Changing a nanobody against a bacterial SCP2 domain

The target, a bacterial SCP2 domain-containing protein: MADLSNVKMEELVKGLSKIAKKDVEGKYSFDVTVFDDAGNESLKCGIVFDNGAVEVRDGESGEDDAVLFHIKKGGVETMKAMQIDGLEAAMRFMFDGSIYTTNPAGAEKWFQIFELGEAALEKALS

The starting binder, a 119-residue nanobody: QVQLVESGGGLVQAGGTLKLSCAASGSISSLNGMAWYRQAPGKQRELVASILNFGSTYYADSVKGRFTISKDNAENTLYLRMNSLKPEDTAVYYCKALRFLIDERLDYWGQGTQVTVSS

Modelled complex:
């Protein structure tokens, strides 16, 4: 059983393949940047979902249509909340400035291609 | 430069219905989303409902099933239909709009419209 109280962002990202929905068709790419409290980049990676398969790339995805997705405040705790509560949490965070994207429609796709909830988060971290 | 003007507030009996409007004007073609907030006397301003350009919506637990947010893109007007109103819904209701730019977020607020629900 994974410990949800002490989650590292890198471990969560590596586990995304475990919670990717296998029956969702299409290719969706994200360029994720996480900022620390000083405003510096603490993690930067590309996430590519391709018909249920997930690849994590260092730095950027390299995909032309990648959705820019920044976690400006709260780091991994913001990401955990979104993976548990889905678009509902993301919309709160978008309006309070905790997350940022130039493509909200594209960013919404994240919550359609990955399993959500505490059980799914435990699965990703296991 | 975005201007937001709310209307439709007023006094209504508990159980009643109101429809709020927020007319947006100015440089509005690239707005990413809009929302309704409310602030009761002595309370912090709270998010009530929001809508993104592509139609996804969010509702606070206290208003789910009673309130409906919608947007008329041709008229650039945000609506909040409020059914089954309760005295605890009494507040000033504010319209908010968001624009995301590269490396910047811009927030725009309306002046507010009063909603008073009598018991």
């Amino acid at each position: 059983m994974a410990d949800l109280s002490n989650v590292k962002m890198e471990e969560l990202v590596k586990g995304l393949s475990k919670i990717a929905k296998k029956d969702v068709e299409g290719k969706y790419s994200f360029d994720v940047t996480v900022f620390d409290d000083a405003g510096n980049e603490s993690l930067k990676c590309g996430i590519v979902f391709d018909n249920g398969a997930v690849e994590v790339r260092d730095g950027e995805s390299g995909e032309d249509d990648a959705v820019l997705f920044h976690i400006k405040k709260g780091g991994v705790e913001t990401m955990k909340a979104m993976q548990i509560d889905g678009l509902e949490a993301a919309m709160r965070f978008m309006f309070d400035g905790s997350i940022y994207t130039t493509n909200p429609a594209g960013a919404e796709k994240w919550f359609q291609i990955f399993e959500l909830g505490e059980a799914a988060l435990e699965k990703a971290l296991s | 430069q975005v201007q937001l003007v709310e209307s439709g507030g007023g006094l209504v009996q508990a159980g009643g219905t109101l429809k709020l409007s927020c007319a947006a004007s100015g440089s509005i073609s690239s707005l990413n989303g809009m929302a309704w907030y409310r602030q009761a006397p002595g309370k912090q301003r709270e998010l009530v409902a929001s809508i993104l350009n592509f139609g996804s919506t969010y509702y606070a637990d206290s208003v789910k099933g009673r309130f409906t947010i919608s947007k008329d893109n041709a008229e650039n007007t945000l609506y909040l239909r409020m059914n089954s109103l309760k005295p605890e819904d009494t507040a000033v209701y504010y319209c908010k709009a968001l624009r995301f730019l590269i490396d910047e977020r811009l927030d725009y607020w309306g002046q507010g419209t009063q909603v008073t629900v009598s018991s």

The site comprises the target's Leu87, Glu88, Met91, Arg92, Met94, Phe95, Asp96, Pro104 and Glu108 in helices, and Gly97, Ile99, Tyr100, Thr101 and Thr102 in loops. Every structure and binding outcome here is a computer prediction, with nothing measured. Numbering runs sequentially along each chain, without an antibody scheme. All changes are in the binder, and each variant is compared with the template, the best design so far.

1. Problem: Tyr58 in CDR2 and Leu101 in CDR3 have no known partners, since the starting binder cannot be placed reliably on the target. Does Y58D+L101G improve the fit? Solution: Yes, predicted binding improves greatly, and this variant becomes the template. Asp58 forms a salt bridge with the target's Arg92 and lies against Met91 and Glu88, despite sharing the latter's negative charge. The backbone of Gly101 hydrogen-bonds to the target's Tyr100. Charge pairing and a more pliable loop may both help, but their shares cannot be separated.

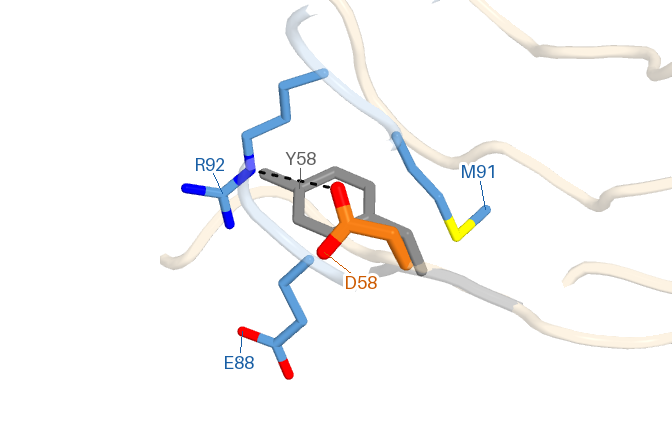
Y58D beside the target's Glu88, Met91 and Arg92, with the old side chain gray, the new one orange and target residues blue. The close-ups each come from a single predicted structure, whose polar contacts are dashed; the text follows the consensus of the predictions, so the two can differ.

2. Problem: Ile102 in CDR3 only grazes the target's Tyr100. Is I102P a gain or a loss for binding? Solution: A predicted gain, and it is carried forward. The backbone of Pro102 now hydrogen-bonds to that tyrosine. Proline restricts backbone rotation, so it may hold the loop in a shape suited to this bond.

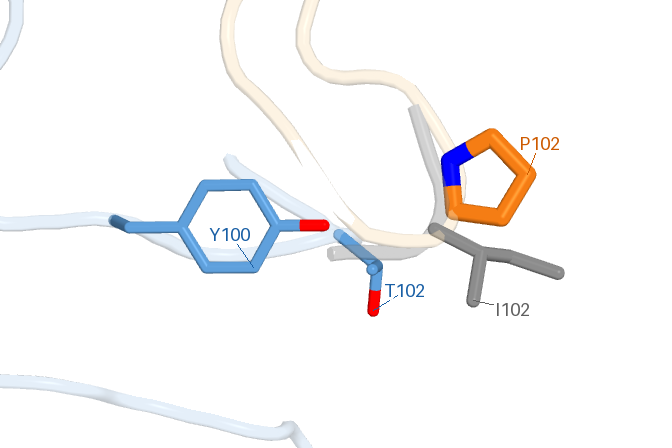
I102P with the target's Tyr100 and Thr102.

3. Problem: Gly33 in CDR1 lightly touches the target's Phe95, while Ile51 in CDR2 brushes both Met91 and Phe95. Is it fair to say that G33R+I51G outperforms the template? Solution: No, it is predicted to do far worse and is dropped. The model no longer settles on a binding position. A long, charged arginine may crowd this hydrophobic patch, and removing isoleucine may weaken the support under CDR2. Either could be responsible.

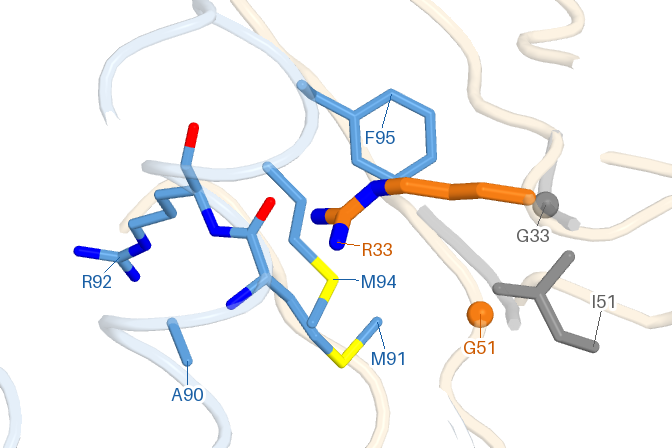
G33R+I51G laid onto the template's pose, near the target's Ala90, Met91, Arg92, Met94 and Phe95.

4. Problem: Leu52 in CDR2 rests against the target's Met91. Does the binder bind better with L52V? Solution: No, far worse in the prediction, so leucine stays. Val52 still meets Met91, and the contacts alone do not explain so large a loss. Valine is shorter and branches nearer the backbone, so it may fill the space less snugly.

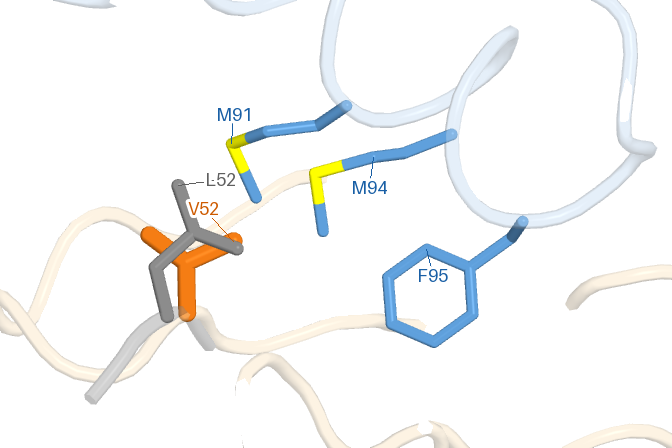
L52V with the target's Met91, Met94 and Phe95.

5. Problem: Asp58 in CDR2 pairs with the target's Arg92 and lies against Glu88 and Met91. Should I expect D58W to leave binding intact or change it? Solution: Expect a change for the worse, so the template stands. Trp58 touches the same residues and hydrogen-bonds to the backbone of Glu88, while the binder's Tyr37 gains a bond to the backbone of Phe95. However, the salt bridge goes, as do the binder's Tyr59 bond to Arg92 and its Lys96 contact with Phe95. Pairing with Arg92 seems worth more than aromatic bulk, even though the binder's Lys64 also moves clear of that like-charged arginine.

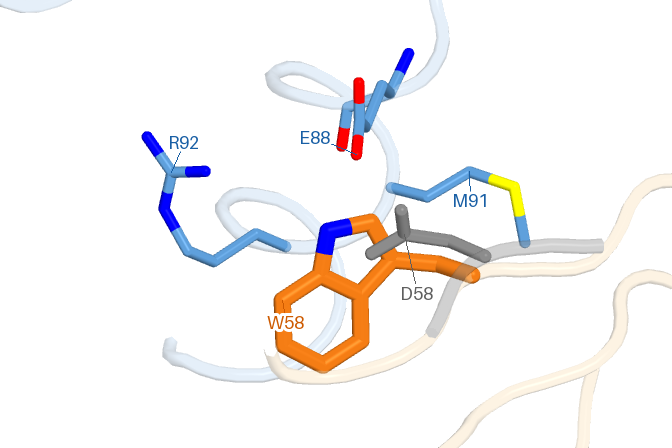
D58W with the target's Glu88, Met91 and Arg92.

6. Problem: Tyr59 in CDR2 hydrogen-bonds through its backbone to the target's Arg92, and Arg105 in CDR3 bonds to the backbone of the target's Met94 and Phe95. Does Y59D+R105D improve complementarity? Solution: No, computed binding worsens sharply, and both changes are dropped. Asp59 keeps the backbone bond, and Asp105 finds a salt bridge with the target's Lys72. The arginine's bonds vanish, along with the binder's Lys96 contact with Phe95 and its Pro102 bond to Tyr100. Aspartate cannot donate hydrogen bonds to backbone carbonyls as arginine can, which may unseat CDR3, though Y59D could also contribute.

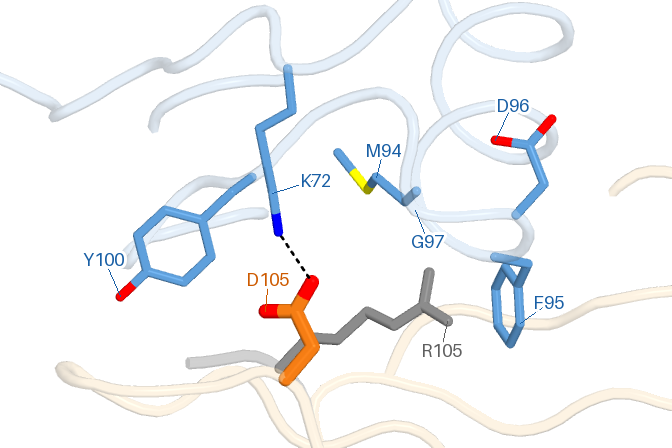
R105D with the target's Lys72, Met94, Phe95, Asp96, Gly97 and Tyr100.

7. Problem: Asn32 in CDR1 sits against the target's Pro104. Would you call N32S a gain or a loss? Solution: Seemingly a gain, by the prediction, and it joins the template. Ser32 only skims Pro104, so added contact is not the explanation. A smaller polar side chain may simply fit more easily beside the nonpolar proline ring.

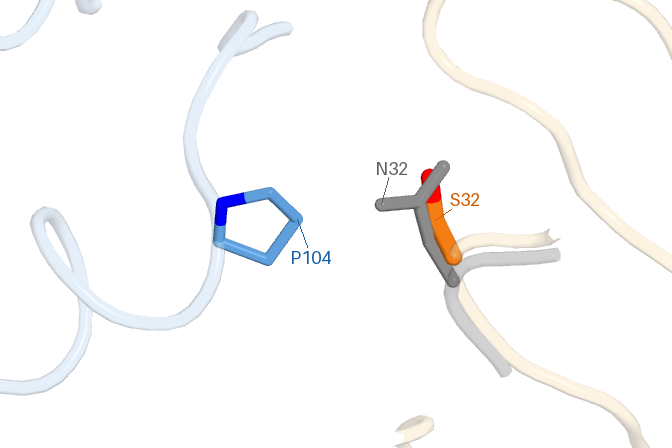
N32S with the target's Pro104.

8. Problem: Asn53 in CDR2 makes no consistent contact with the target. Is it fair to say that N53S outperforms the template? Solution: No, predicted performance is on par, and asparagine stays. Ser53 also has no lasting partner. The binder's Asp103 gains a backbone hydrogen bond to the target's Tyr100, without evident benefit. Exchanging small polar residues away from the target probably matters little.

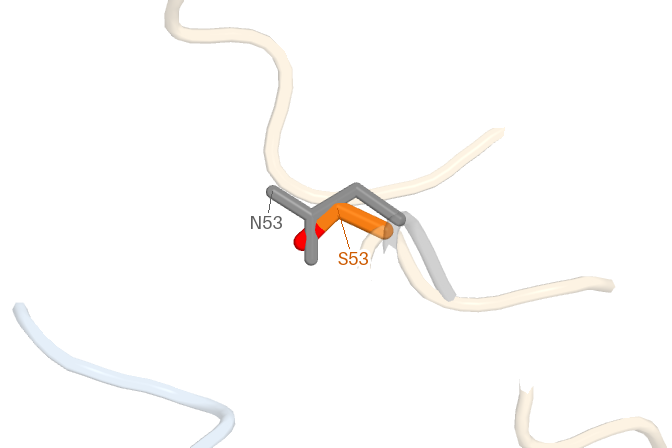
N53S, with no target residue near enough to be drawn.

9. Problem: Ser50 in CDR2 lies against the target's Phe95. Does the binder bind better with S50D? Solution: No, modelled binding is worse, and the template is kept. Asp50 touches Met91 as well as Phe95, but neither can offset its charge. Stripping water from a carboxylate against hydrophobic side chains probably costs more than the extra contact returns.

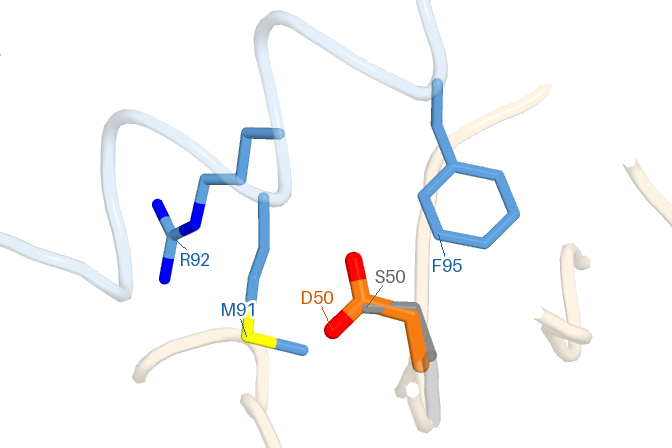
S50D with the target's Met91, Arg92 and Phe95.

10. Problem: Thr57 in CDR2 makes only glancing contact with the target's Met91. Should I expect T57W to leave binding intact or change it? Solution: Expect a large change for the worse, so threonine remains. Trp57 gets no better hold on Met91. Meanwhile the binder's Asp58 loses its packing against Arg92, and its Leu98 loses Met94. The large ring seems to shift nearby contacts while adding none of its own.

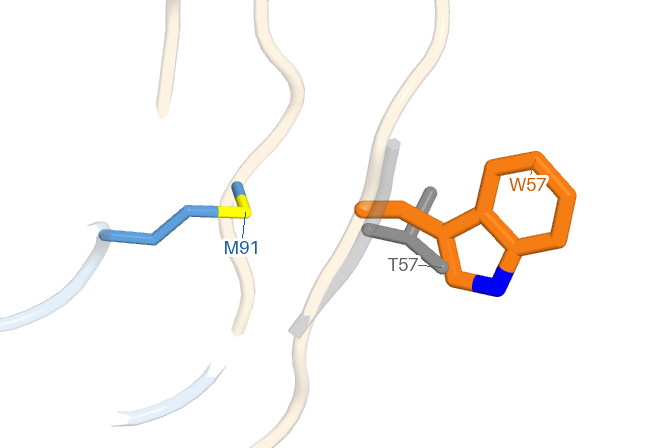
T57W with the target's Met91.

11. Problem: In CDR2, Leu52 now nestles against the target's Met91 and Met94, and Phe54 covers Pro104, Ala105 and Glu108. Does L52F+F54N improve the fit? Solution: No, predicted binding worsens greatly, and the variant is set aside. No dependable binding arrangement emerges. Given the earlier result with valine, position 52 may need leucine's particular size and shape, but the accompanying change prevents blaming the phenylalanine alone.

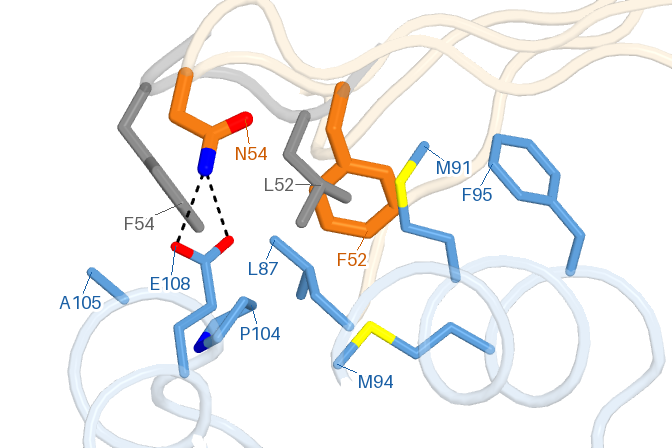
L52F+F54N with the target's Leu87, Met91, Met94, Phe95, Pro104, Ala105 and Glu108.

12. Problem: Gly33 in CDR1 sits at the edge of contact with the target's Phe95. Is G33F a gain or a loss? Solution: A heavy predicted loss, so glycine stays. The binder can no longer be placed with confidence. Both arginine and phenylalanine here accompany a lost pose, and this time the change stands alone. That suggests there is too little room for a large side chain, whatever its chemistry.

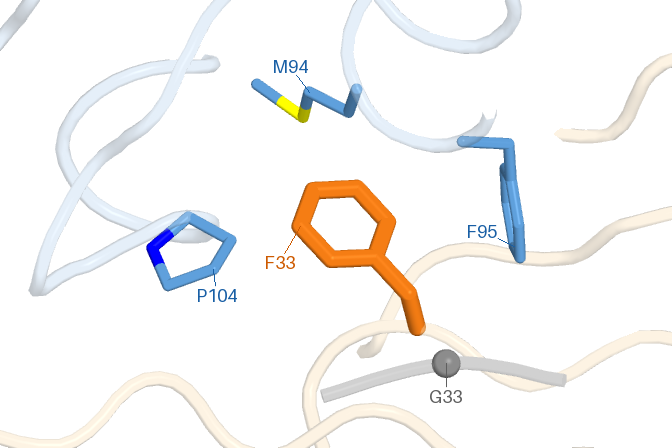
G33F with the target's Met94, Phe95 and Pro104.

13. Problem: Leu98 in CDR3 presses against the target's Met94 and Phe95. Is it fair to say that L98F outperforms the template? Solution: No, it falls far short in the prediction and is not kept. The binding position becomes uncertain. Phenylalanine preserves the hydrophobic character, so the likely trouble is shape: a broad, rigid ring may not fit where leucine does.

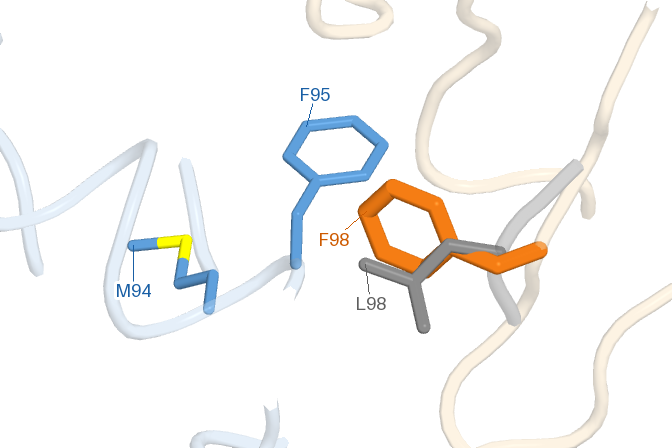
L98F with the target's Met94 and Phe95.

14. Problem: Ala35 in CDR1 lies against the target's Phe95, and Ser56 in CDR2 hydrogen-bonds to its Glu108. Does the binder bind better with A35E+S56P? Solution: No, it is predicted to bind far worse, and the template holds. The model finds no convincing placement. Glutamate would bring bulk and charge against Phe95, while proline has no donor to offer Glu108. Either or both could account for the loss.

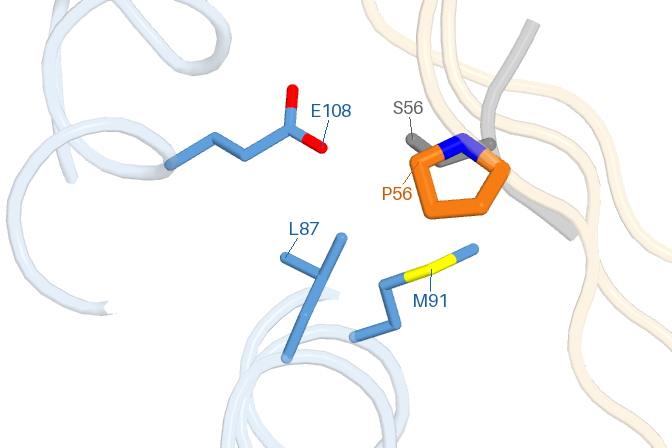
S56P, from the variant laid onto the template's pose, with the target's Leu87, Met91 and Glu108.

15. Problem: Phe54 in CDR2 lies across the target's Pro104, Ala105 and Glu108. Should I expect F54G to leave binding intact or change it? Solution: Expect a change for the better, and this variant becomes the template. Gly54 has no regular contact with the target. The binder's Leu52 now reaches Glu108, while its Leu98 loses Met94. Glycine may ease the CDR2 turn and let the loop settle differently, though the contacts do not fully explain the gain.

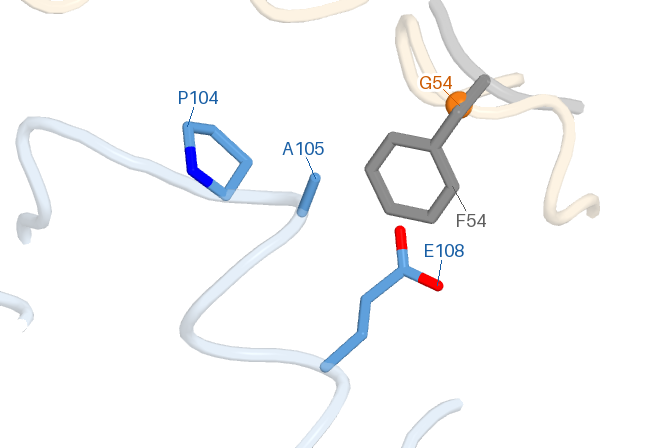
F54G with the target's Pro104, Ala105 and Glu108.

The best design overall carries N32S+F54G+Y58D+L101G+I102P. It has a confidently modelled interface and is predicted to bind far better than the start.

Its sequence: QVQLVESGGGLVQAGGTLKLSCAASGSISSLSGMAWYRQAPGKQRELVASILNGGSTDYADSVKGRFTISKDNAENTLYLRMNSLKPEDTAVYYCKALRFGPDERLDYWGQGTQVTVSS

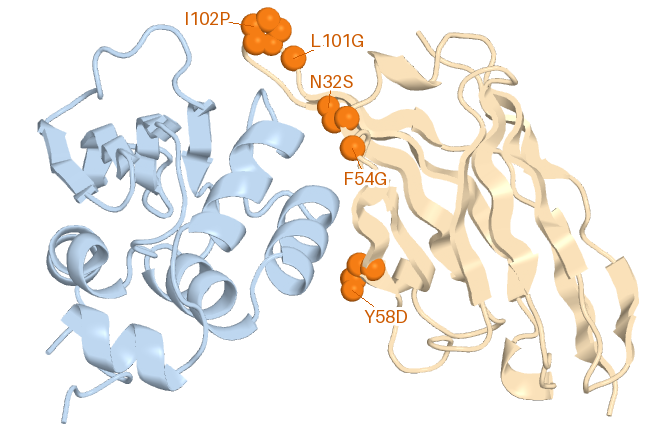
The final complex, with the target pale blue, the binder pale orange and side chains that differ from the start as orange spheres.

What does this target want from a binder? The predictions favor closely fitted, uncharged side chains around its Met91, Met94 and Phe95. The binder's small Ala35 and Ser50 and its Leu98 meet Phe95, Leu52 spans both methionines, and Gly33 leaves room. The binder's Phe100, never varied, covers the target's Met94, Tyr100, Thr101 and Pro104.

Around that patch, the predictions favor matched polar partners: an acid at binder position 58 for Arg92, a donor such as Ser56 for Glu108, and Arg105 and Lys96 for the target's backbone around Phe95. The binder's own backbone bonds to Arg92 at Tyr59, and to Tyr100 at Gly101 and Pro102. Small residues are preferred at binder positions 32 and 54, even at the cost of contact.

The predictions disfavor large rings at binder positions 33, 57, 58 and 98, valine at 52, and an acid at 50 facing Phe95. Acids at 35 and 105 are suspect too, although each appears only alongside another change.